Shaping a nanobody against a Cro/C1-type helix-turn-helix protein

The target is a bacterial protein with a Cro/C1-type helix-turn-helix domain, possibly shown here only in part: MSKTHNNIGSDFEAFLEEEGILAECQTEAIKRVLAFQIEQAMKKQGLTKSAMAKKMSTSRSSLDRLLSPGKSVTLNTISQAASALGGRLEMNLILPESG

The site combines a largely hydrophobic helical surface with a neighbouring strand whose backbone is available for pairing.

The starting nanobody is: EVQLVESGGGVVQPGGSLRLSCAASGFTISSYIMYWYRQAAGIERELIASINRNGGTNYVDSVKGRFTISRDNSENTMYLQMNSLRAEDTGLYYCARYRHYDPGNIILVFPGDDYWGQGTLVTVSS

A model of the two together, with the target as the first chain:
Amino acid sequence: MSKTHNNIGSDFEAFLEEEGILAECQTEAIKRVLAFQIEQAMKKQGLTKSAMAKKMSTSRSSLDRLLSPGKSVTLNTISQAASALGGRLEMNLILPESG
Amino acid sequence: EVQLVESGGGVVQPGGSLRLSCAASGFTISSYIMYWYRQAAGIERELIASINRNGGTNYVDSVKGRFTISRDNSENTMYLQMNSLRAEDTGLYYCARYRHYDPGNIILVFPGDDYWGQGTLVTVSS
């Protein structure tokens, strides 16, 4: 109780601030979250990378790019991964106010 | 440790109202997609409402206009205001948290990846 720095959020939020995710919603940060989610879902379902690529009907190299935080991937590839894992991709486009 | 504790269930007459609460601990409720589910006897759990990090809400058609999901971030608590209750609303109501942090723009959603409370019973007698 005695060592908290007032107004710090949960331990998870502190971790996200350390990783820079809470400060800004950038393409690389979004990609890191998606890659993490795919890896965790693969682990939960017991899928190897080879099995996952086959399930997605894609190459192992395409899957490796999807799982690599700094590599460019298409929305189609992300949607294919979601479908292969029994999930879906949800997106909210946030537009600036005109002004 | 993630914990979700539902309360506020009870017996009401058709047309009546109830407000359910979901007290959360072990995480910040506003950082995740949160859900209300219900389960009638002999039926699979049904997603009825959700609220995301940005405050956006979604409802299934059967409850639209009658139910309102909300949250109080200072109390780390989510609510379901249920109005114009019908006999078919009878069931066990669960709050749930999606497993992953909601980044606000784009996220993968996987069925069965939720943390669940124990549920609170709502009975609409007629």

Numbering is sequential along each chain and follows no antibody scheme. All structures and effects on binding are computed, not measured, and may be mistaken.

At the start, the binder's CDR3 runs alongside the target strand, with Asn105, Ile107 and Val109 making backbone hydrogen bonds to target Asn92, Glu90 and Arg88, respectively. Binder Ile106, Leu108 and Phe110 face the helices, and binder Asp113 forms a salt bridge with target Lys44. Every swap is in the binder, and each variant is built on and compared with the running best.

1. N58S lowers predicted affinity. Asn58, in CDR2, has no consistent contact with the target, yet the serine variant cannot be placed reliably. The contacts do not explain the loss.

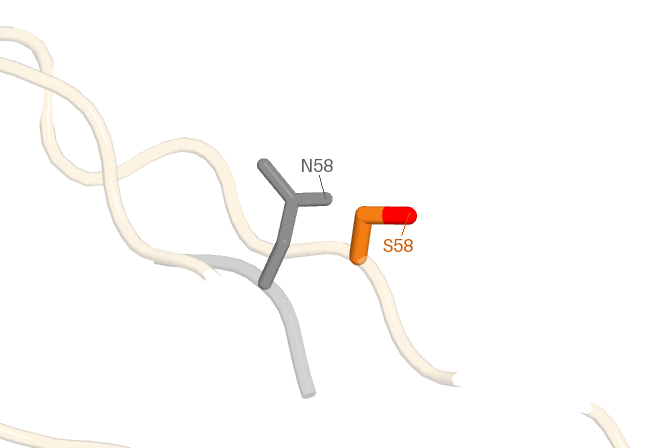
N58S, with the old side chain gray and the new one orange; target residues, blue in the close-ups, are too distant to appear here. Throughout, dashed lines are the polar contacts of just the one model drawn; the description keeps to bonds found in a majority of the models.

2. With G104M, predicted affinity is lower. Gly104 in CDR3 only grazes target Asn92 and Ile94, and methionine leaves the binding mode uncertain. The loop may need glycine's small size or backbone freedom as it approaches the strand.

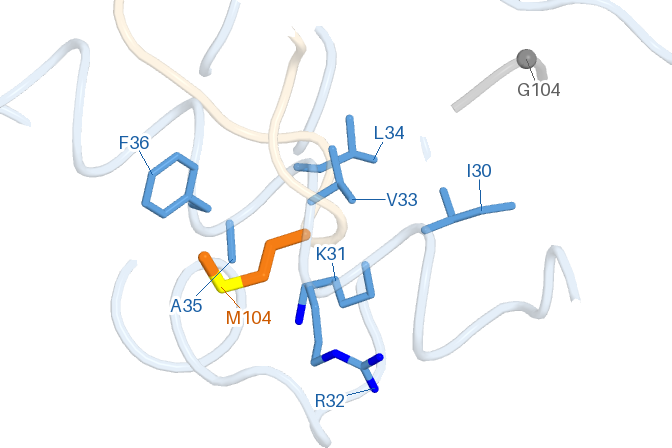
G104M laid onto the earlier design's pose, beside target Ile30 through Phe36.

3. I106L+I107F gives lower predicted affinity. Binder Ile106 nestles among target Ile30, Leu34, Leu89 and Met91, while binder Ile107 pairs with the backbone of target Glu90. The variant has no dependable placement, and this pair alone cannot tell us which swap is responsible.

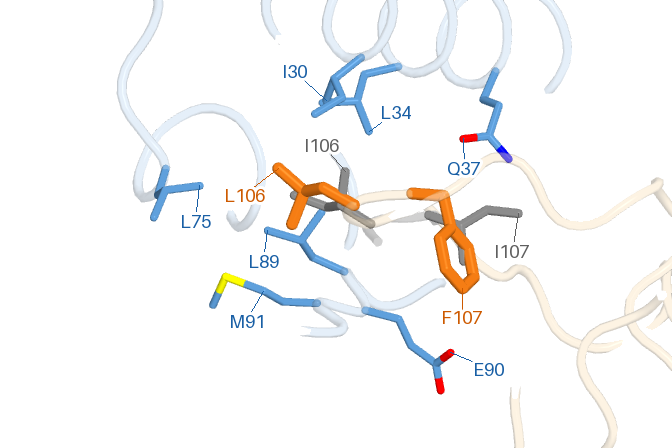
I106L+I107F near target Ile30, Leu34, Leu89, Glu90 and Met91.

4. I106M lowers predicted affinity, so the starting design remains the running best. Methionine is still hydrophobic, but the complex becomes poorly defined. The patch around target Ile30 and Met91 probably suits isoleucine's compact, branched shape better than a long, flexible chain.

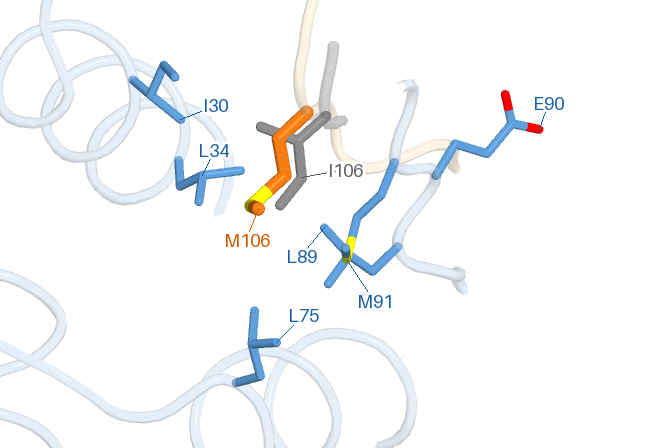
I106M among target Ile30, Leu34, Leu75, Leu89 and Met91.

5. H100Y+N105P raises predicted affinity and becomes the running best. Where binder His100 rests against target Gln37, tyrosine also reaches Phe36 and Gln40. Binder Pro105 keeps the backbone bond to target Asn92 and adds contact with Ile30. Elsewhere, binder Pro103 meets target Val33, while binder Tyr101 and Ile106 let go of target Leu16 and Leu34, respectively. The larger ring may cover the helix better, and proline may stiffen the loop, but neither effect is isolated.

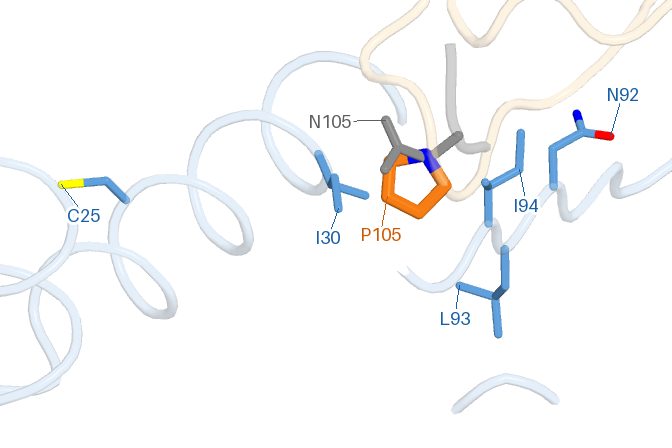
N105P near target Cys25, Ile30, Asn92, Leu93 and Ile94.

6. With I107F, predicted affinity is much higher, and the swap is carried forward. The backbone bond to target Glu90 persists, and the new ring lies across target Glu90 and Asn92. Binder Tyr35 now touches and hydrogen-bonds to target Glu90, and binder Tyr37 bonds to target Arg88. Meanwhile, binder Tyr100 loses target Gln37 and Gln40, and binder Pro103 loses target Val33. The ring seems to help seat the nanobody's body against the strand. This casts suspicion on I106L in variant 3, although the background differs too.

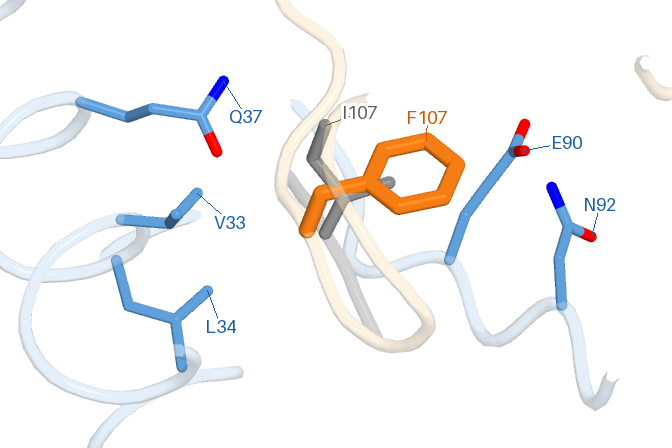
I107F with target Val33, Leu34, Gln37, Glu90 and Asn92.

7. F107N makes predicted affinity much lower. The ring covering target Glu90 and Asn92 gives way to a small amide, and no convincing complex emerges. Although those target residues are polar, a broad nonpolar face apparently serves better here than a hydrogen-bonding group.

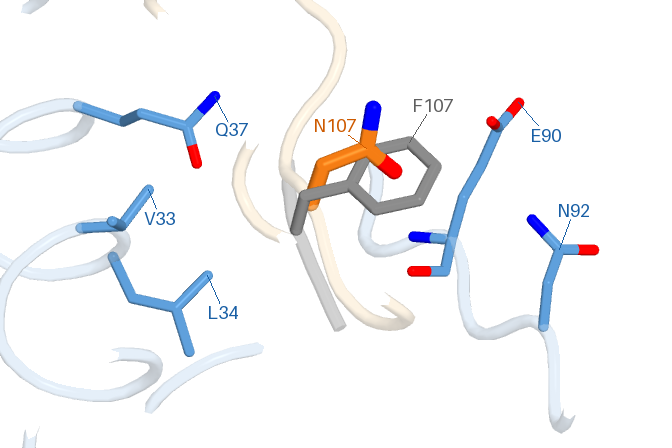
F107N near target Glu90, Asn92 and Gln37.

8. For F107D, predicted affinity is much lower. The aromatic contact disappears, and the binder's position is uncertain. Aspartate could repel target Glu90, but neutral asparagine also fares badly, so losing the ring is the simpler explanation.

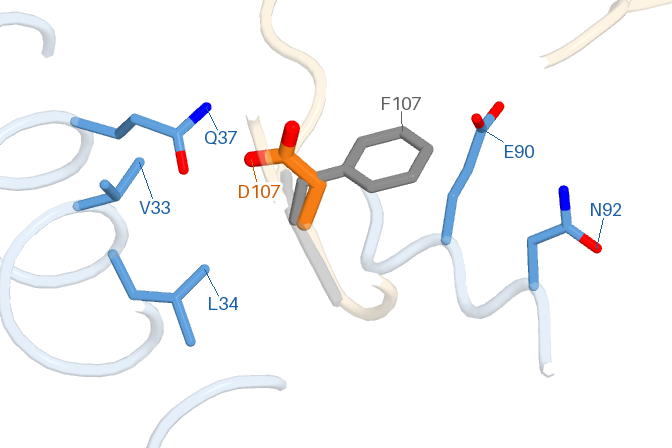
F107D near target Glu90, Asn92 and Gln37.

9. I106K sharply lowers predicted affinity. In the running best, Ile106 touches target Ile30, Leu34 and Met91; with lysine, no reliable arrangement is found. Burying a charge there is probably costly, on top of the shape preference suggested by methionine.

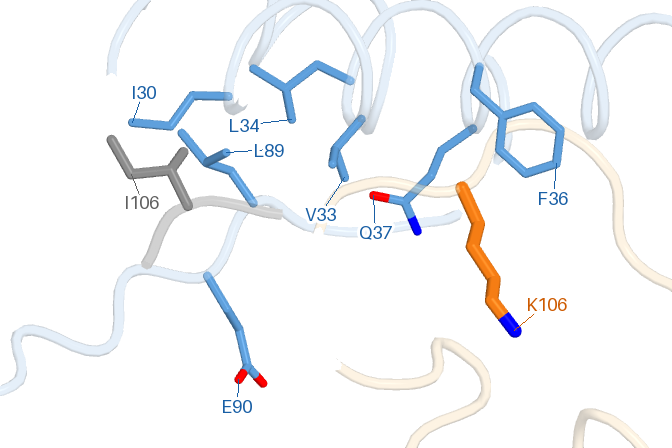
I106K laid onto the earlier design's pose, near target Ile30, Val33, Leu34 and Leu89.

10. N54G leaves predicted affinity about unchanged and is not kept. Asn54 in CDR2 merely brushes target Leu93 and Ile94, and glycine makes no lasting contact. This peripheral side chain appears to contribute little.

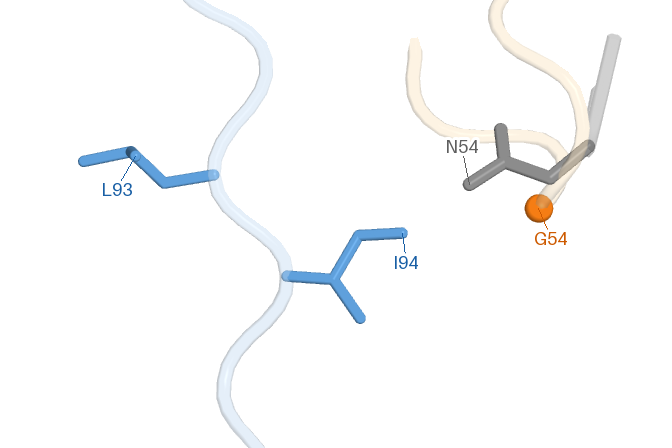
N54G beside target Leu93 and Ile94.

11. F107T yields much lower predicted affinity. Without the ring against target Glu90 and Asn92, the binding mode is unresolved. Threonine is branched like the original isoleucine but, like asparagine and aspartate, probably too small and polar to cover this stretch of strand.

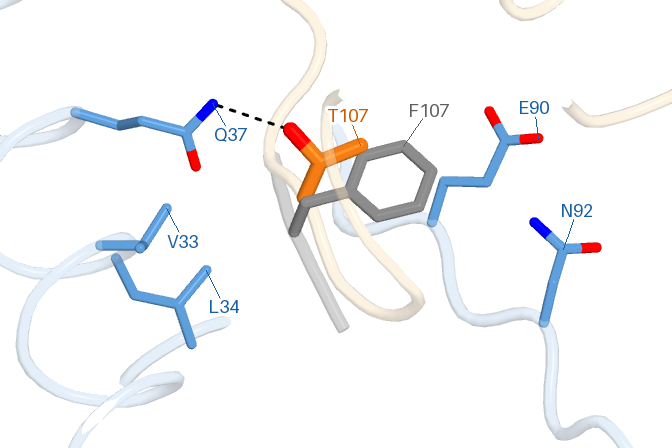
F107T near target Glu90, Asn92 and Gln37.

12. With P111L, predicted affinity is much lower. Pro111 in CDR3 only skims target Gly86, Gly87 and Arg88, yet the leucine variant cannot be positioned with confidence. Such light contact hardly explains the loss; proline may instead hold the loop's shape.

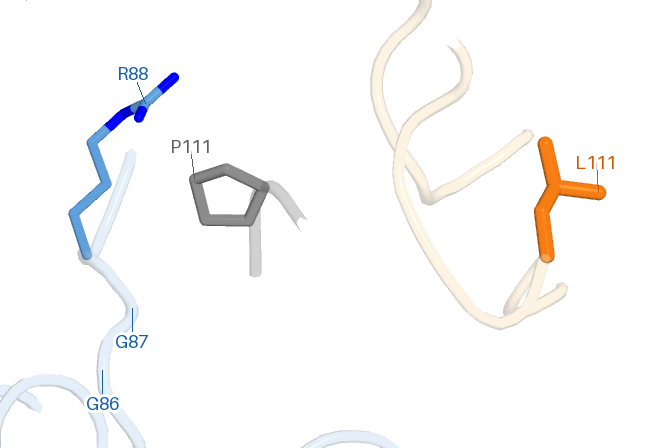
P111L laid onto the earlier design's pose, beside target Gly86, Gly87 and Arg88.

13. P111W lowers predicted affinity greatly. A bulky ring replaces proline near target Gly86 and Gly87, and the complex is ill defined. Both replacements are larger and free the backbone, so crowding or lost rigidity could account for either result.

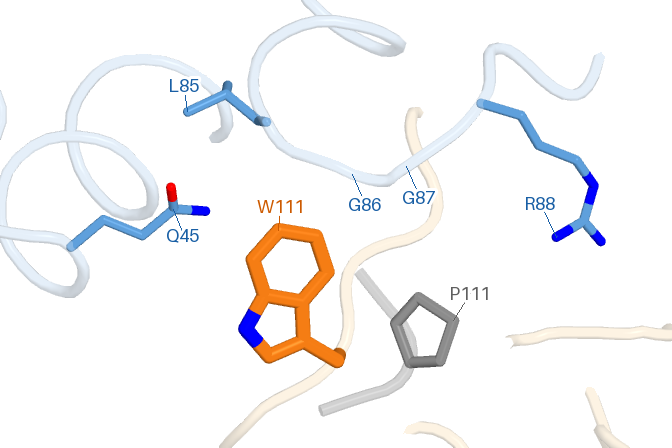
P111W near target Gln45 and Leu85 through Arg88.

14. V109Q gives much lower predicted affinity. Binder Val109 lies against target Arg88 and Glu90. Glutamine keeps the backbone bond and side-chain contact with Arg88 and even adds a hydrogen bond to it, but loses Glu90 as the binder shifts. The new bond apparently cannot make up for valine's snug fit.

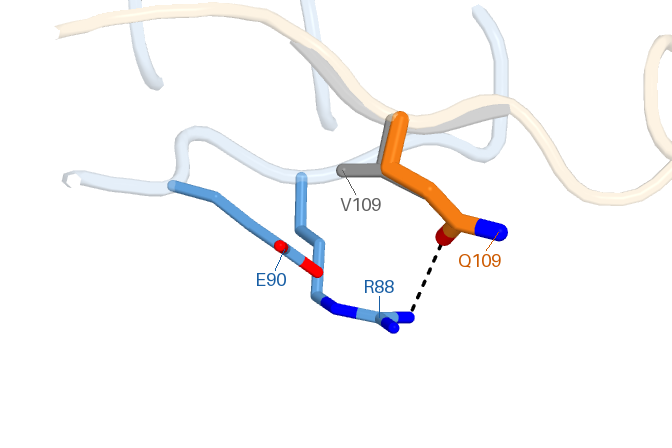
V109Q beside target Arg88 and Glu90.

15. For Y35D, predicted affinity is much lower. Tyr35 in CDR1 leans on target Glu90 and hydrogen-bonds to it, whereas the aspartate variant has no trustworthy placement. Losing the ring and its hydroxyl, and bringing a negative charge toward glutamate, are both plausible causes.

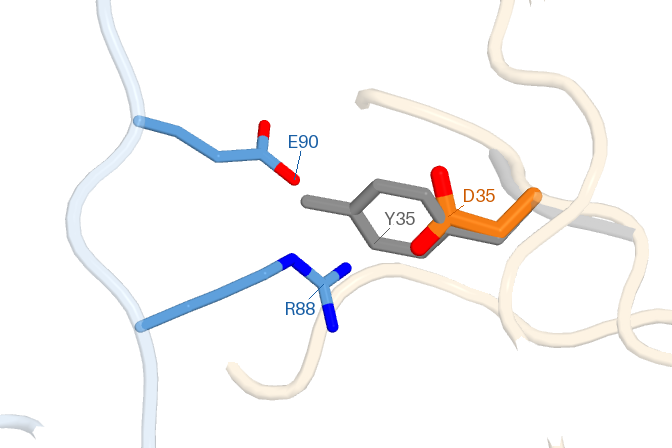
Y35D laid onto the earlier design's pose, near target Arg88 and Glu90.

16. F110R sends predicted affinity much lower. Binder Phe110 sits among target Gln37, Ala41, Leu85 and Gly87, and arginine leaves the complex unsettled. This mostly nonpolar hollow likely accommodates a charge poorly, especially with target Lys44 nearby.

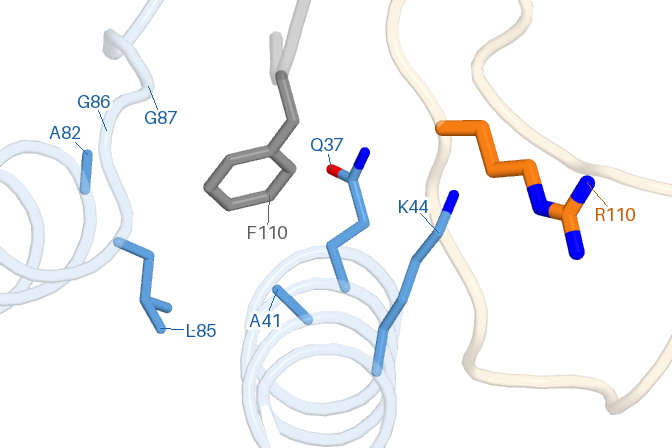
F110R laid onto the earlier design's pose, near target Gln37, Ala41, Lys44, Leu85 and Gly87.

17. With V109T, predicted affinity is much lower. Threonine retains valine's backbone bond and its contacts with target Arg88 and Glu90, though binder framework residue Leu47 loses touch with Arg88. That modest change does not fully explain so large a drop. Taken with glutamine, it suggests that polar groups are unwelcome here.

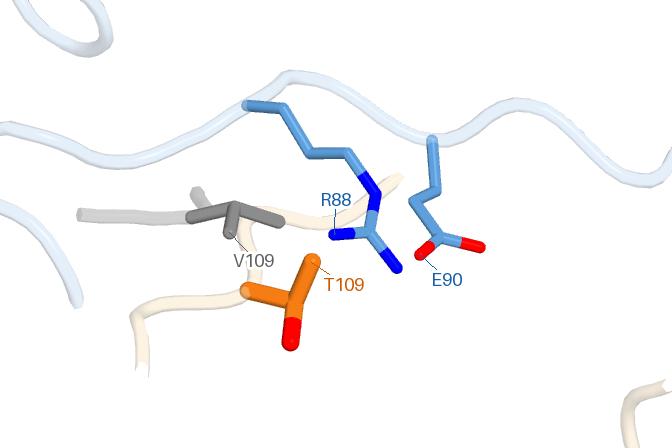
V109T beside target Arg88 and Glu90.

18. Y100R+V109I greatly lowers predicted affinity. Beforehand, binder Tyr100 contacts target Phe36, and binder Val109 contacts target Arg88 and Glu90; afterwards, the binding mode is unclear. Arginine may forfeit an aromatic contact, or isoleucine may crowd the strand, but the swaps cannot be separated.

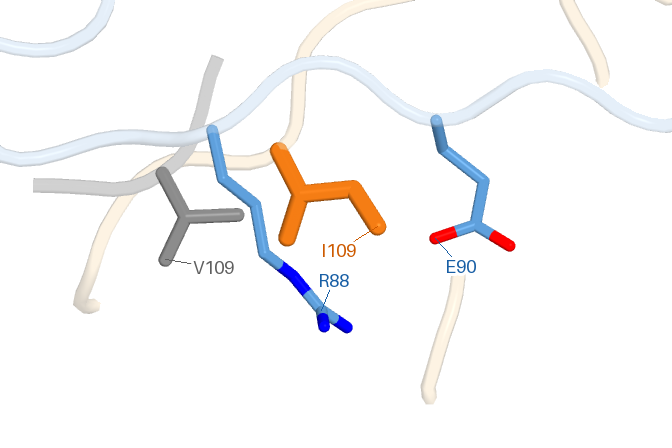
V109I beside target Arg88 and Glu90.

19. L108I gives higher predicted affinity and is kept. Like leucine, isoleucine contacts target Leu34, Gln37 and Ile38, and its backbone hydrogen-bonds to Gln37. It trades target Leu89 for Ala82, while binder Ile106 picks up Leu89. Moving the branch point seems to let these neighbours fill the hydrophobic groove better.

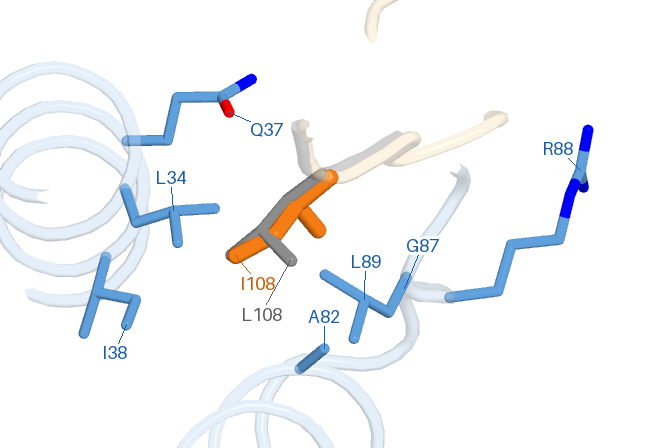
L108I among target Leu34, Gln37, Ile38, Ala82 and Leu89.

The best design overall carries H100Y+N105P+I107F+L108I, with a confidently modelled interface and much higher predicted affinity than the start: EVQLVESGGGVVQPGGSLRLSCAASGFTISSYIMYWYRQAAGIERELIASINRNGGTNYVDSVKGRFTISRDNSENTMYLQMNSLRAEDTGLYYCARYRYYDPGPIFIVFPGDDYWGQGTLVTVSS

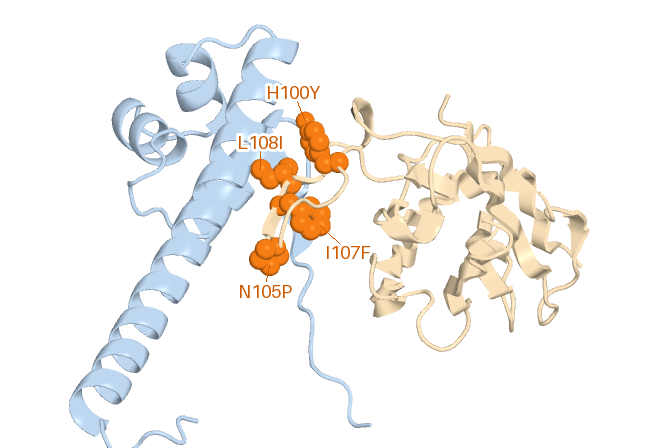
The final complex, with the target pale blue, the binder pale orange and side chains that differ from the start as orange spheres.

The predictions favor a CDR3 whose positions 105, 107 and 109 pair through their backbones with target Asn92, Glu90 and Arg88. Toward the helices, they favor closely fitting hydrophobic side chains: isoleucine at binder positions 106 and 108, and phenylalanine at 110. Over the strand, they favor binder Phe107's broad ring and the small, nonpolar Val109. Binder Gly104 and Pro111 seem to support the loop's shape, while Tyr100 and Pro105 are supported only as a pair.

Around this core, binder Tyr35, Tyr37, Asn52 and Tyr98 hydrogen-bond to target Glu90, Arg88, Asn92 and Gln37, respectively, and binder Asp113 pairs with target Lys44, though of these only Tyr35 is tested. In the binder, the predictions argue against methionine or lysine at 106, small polar residues at 107, polar groups at 109, positive charge at 110, bulk at 104 or 111, and an acid in place of Tyr35.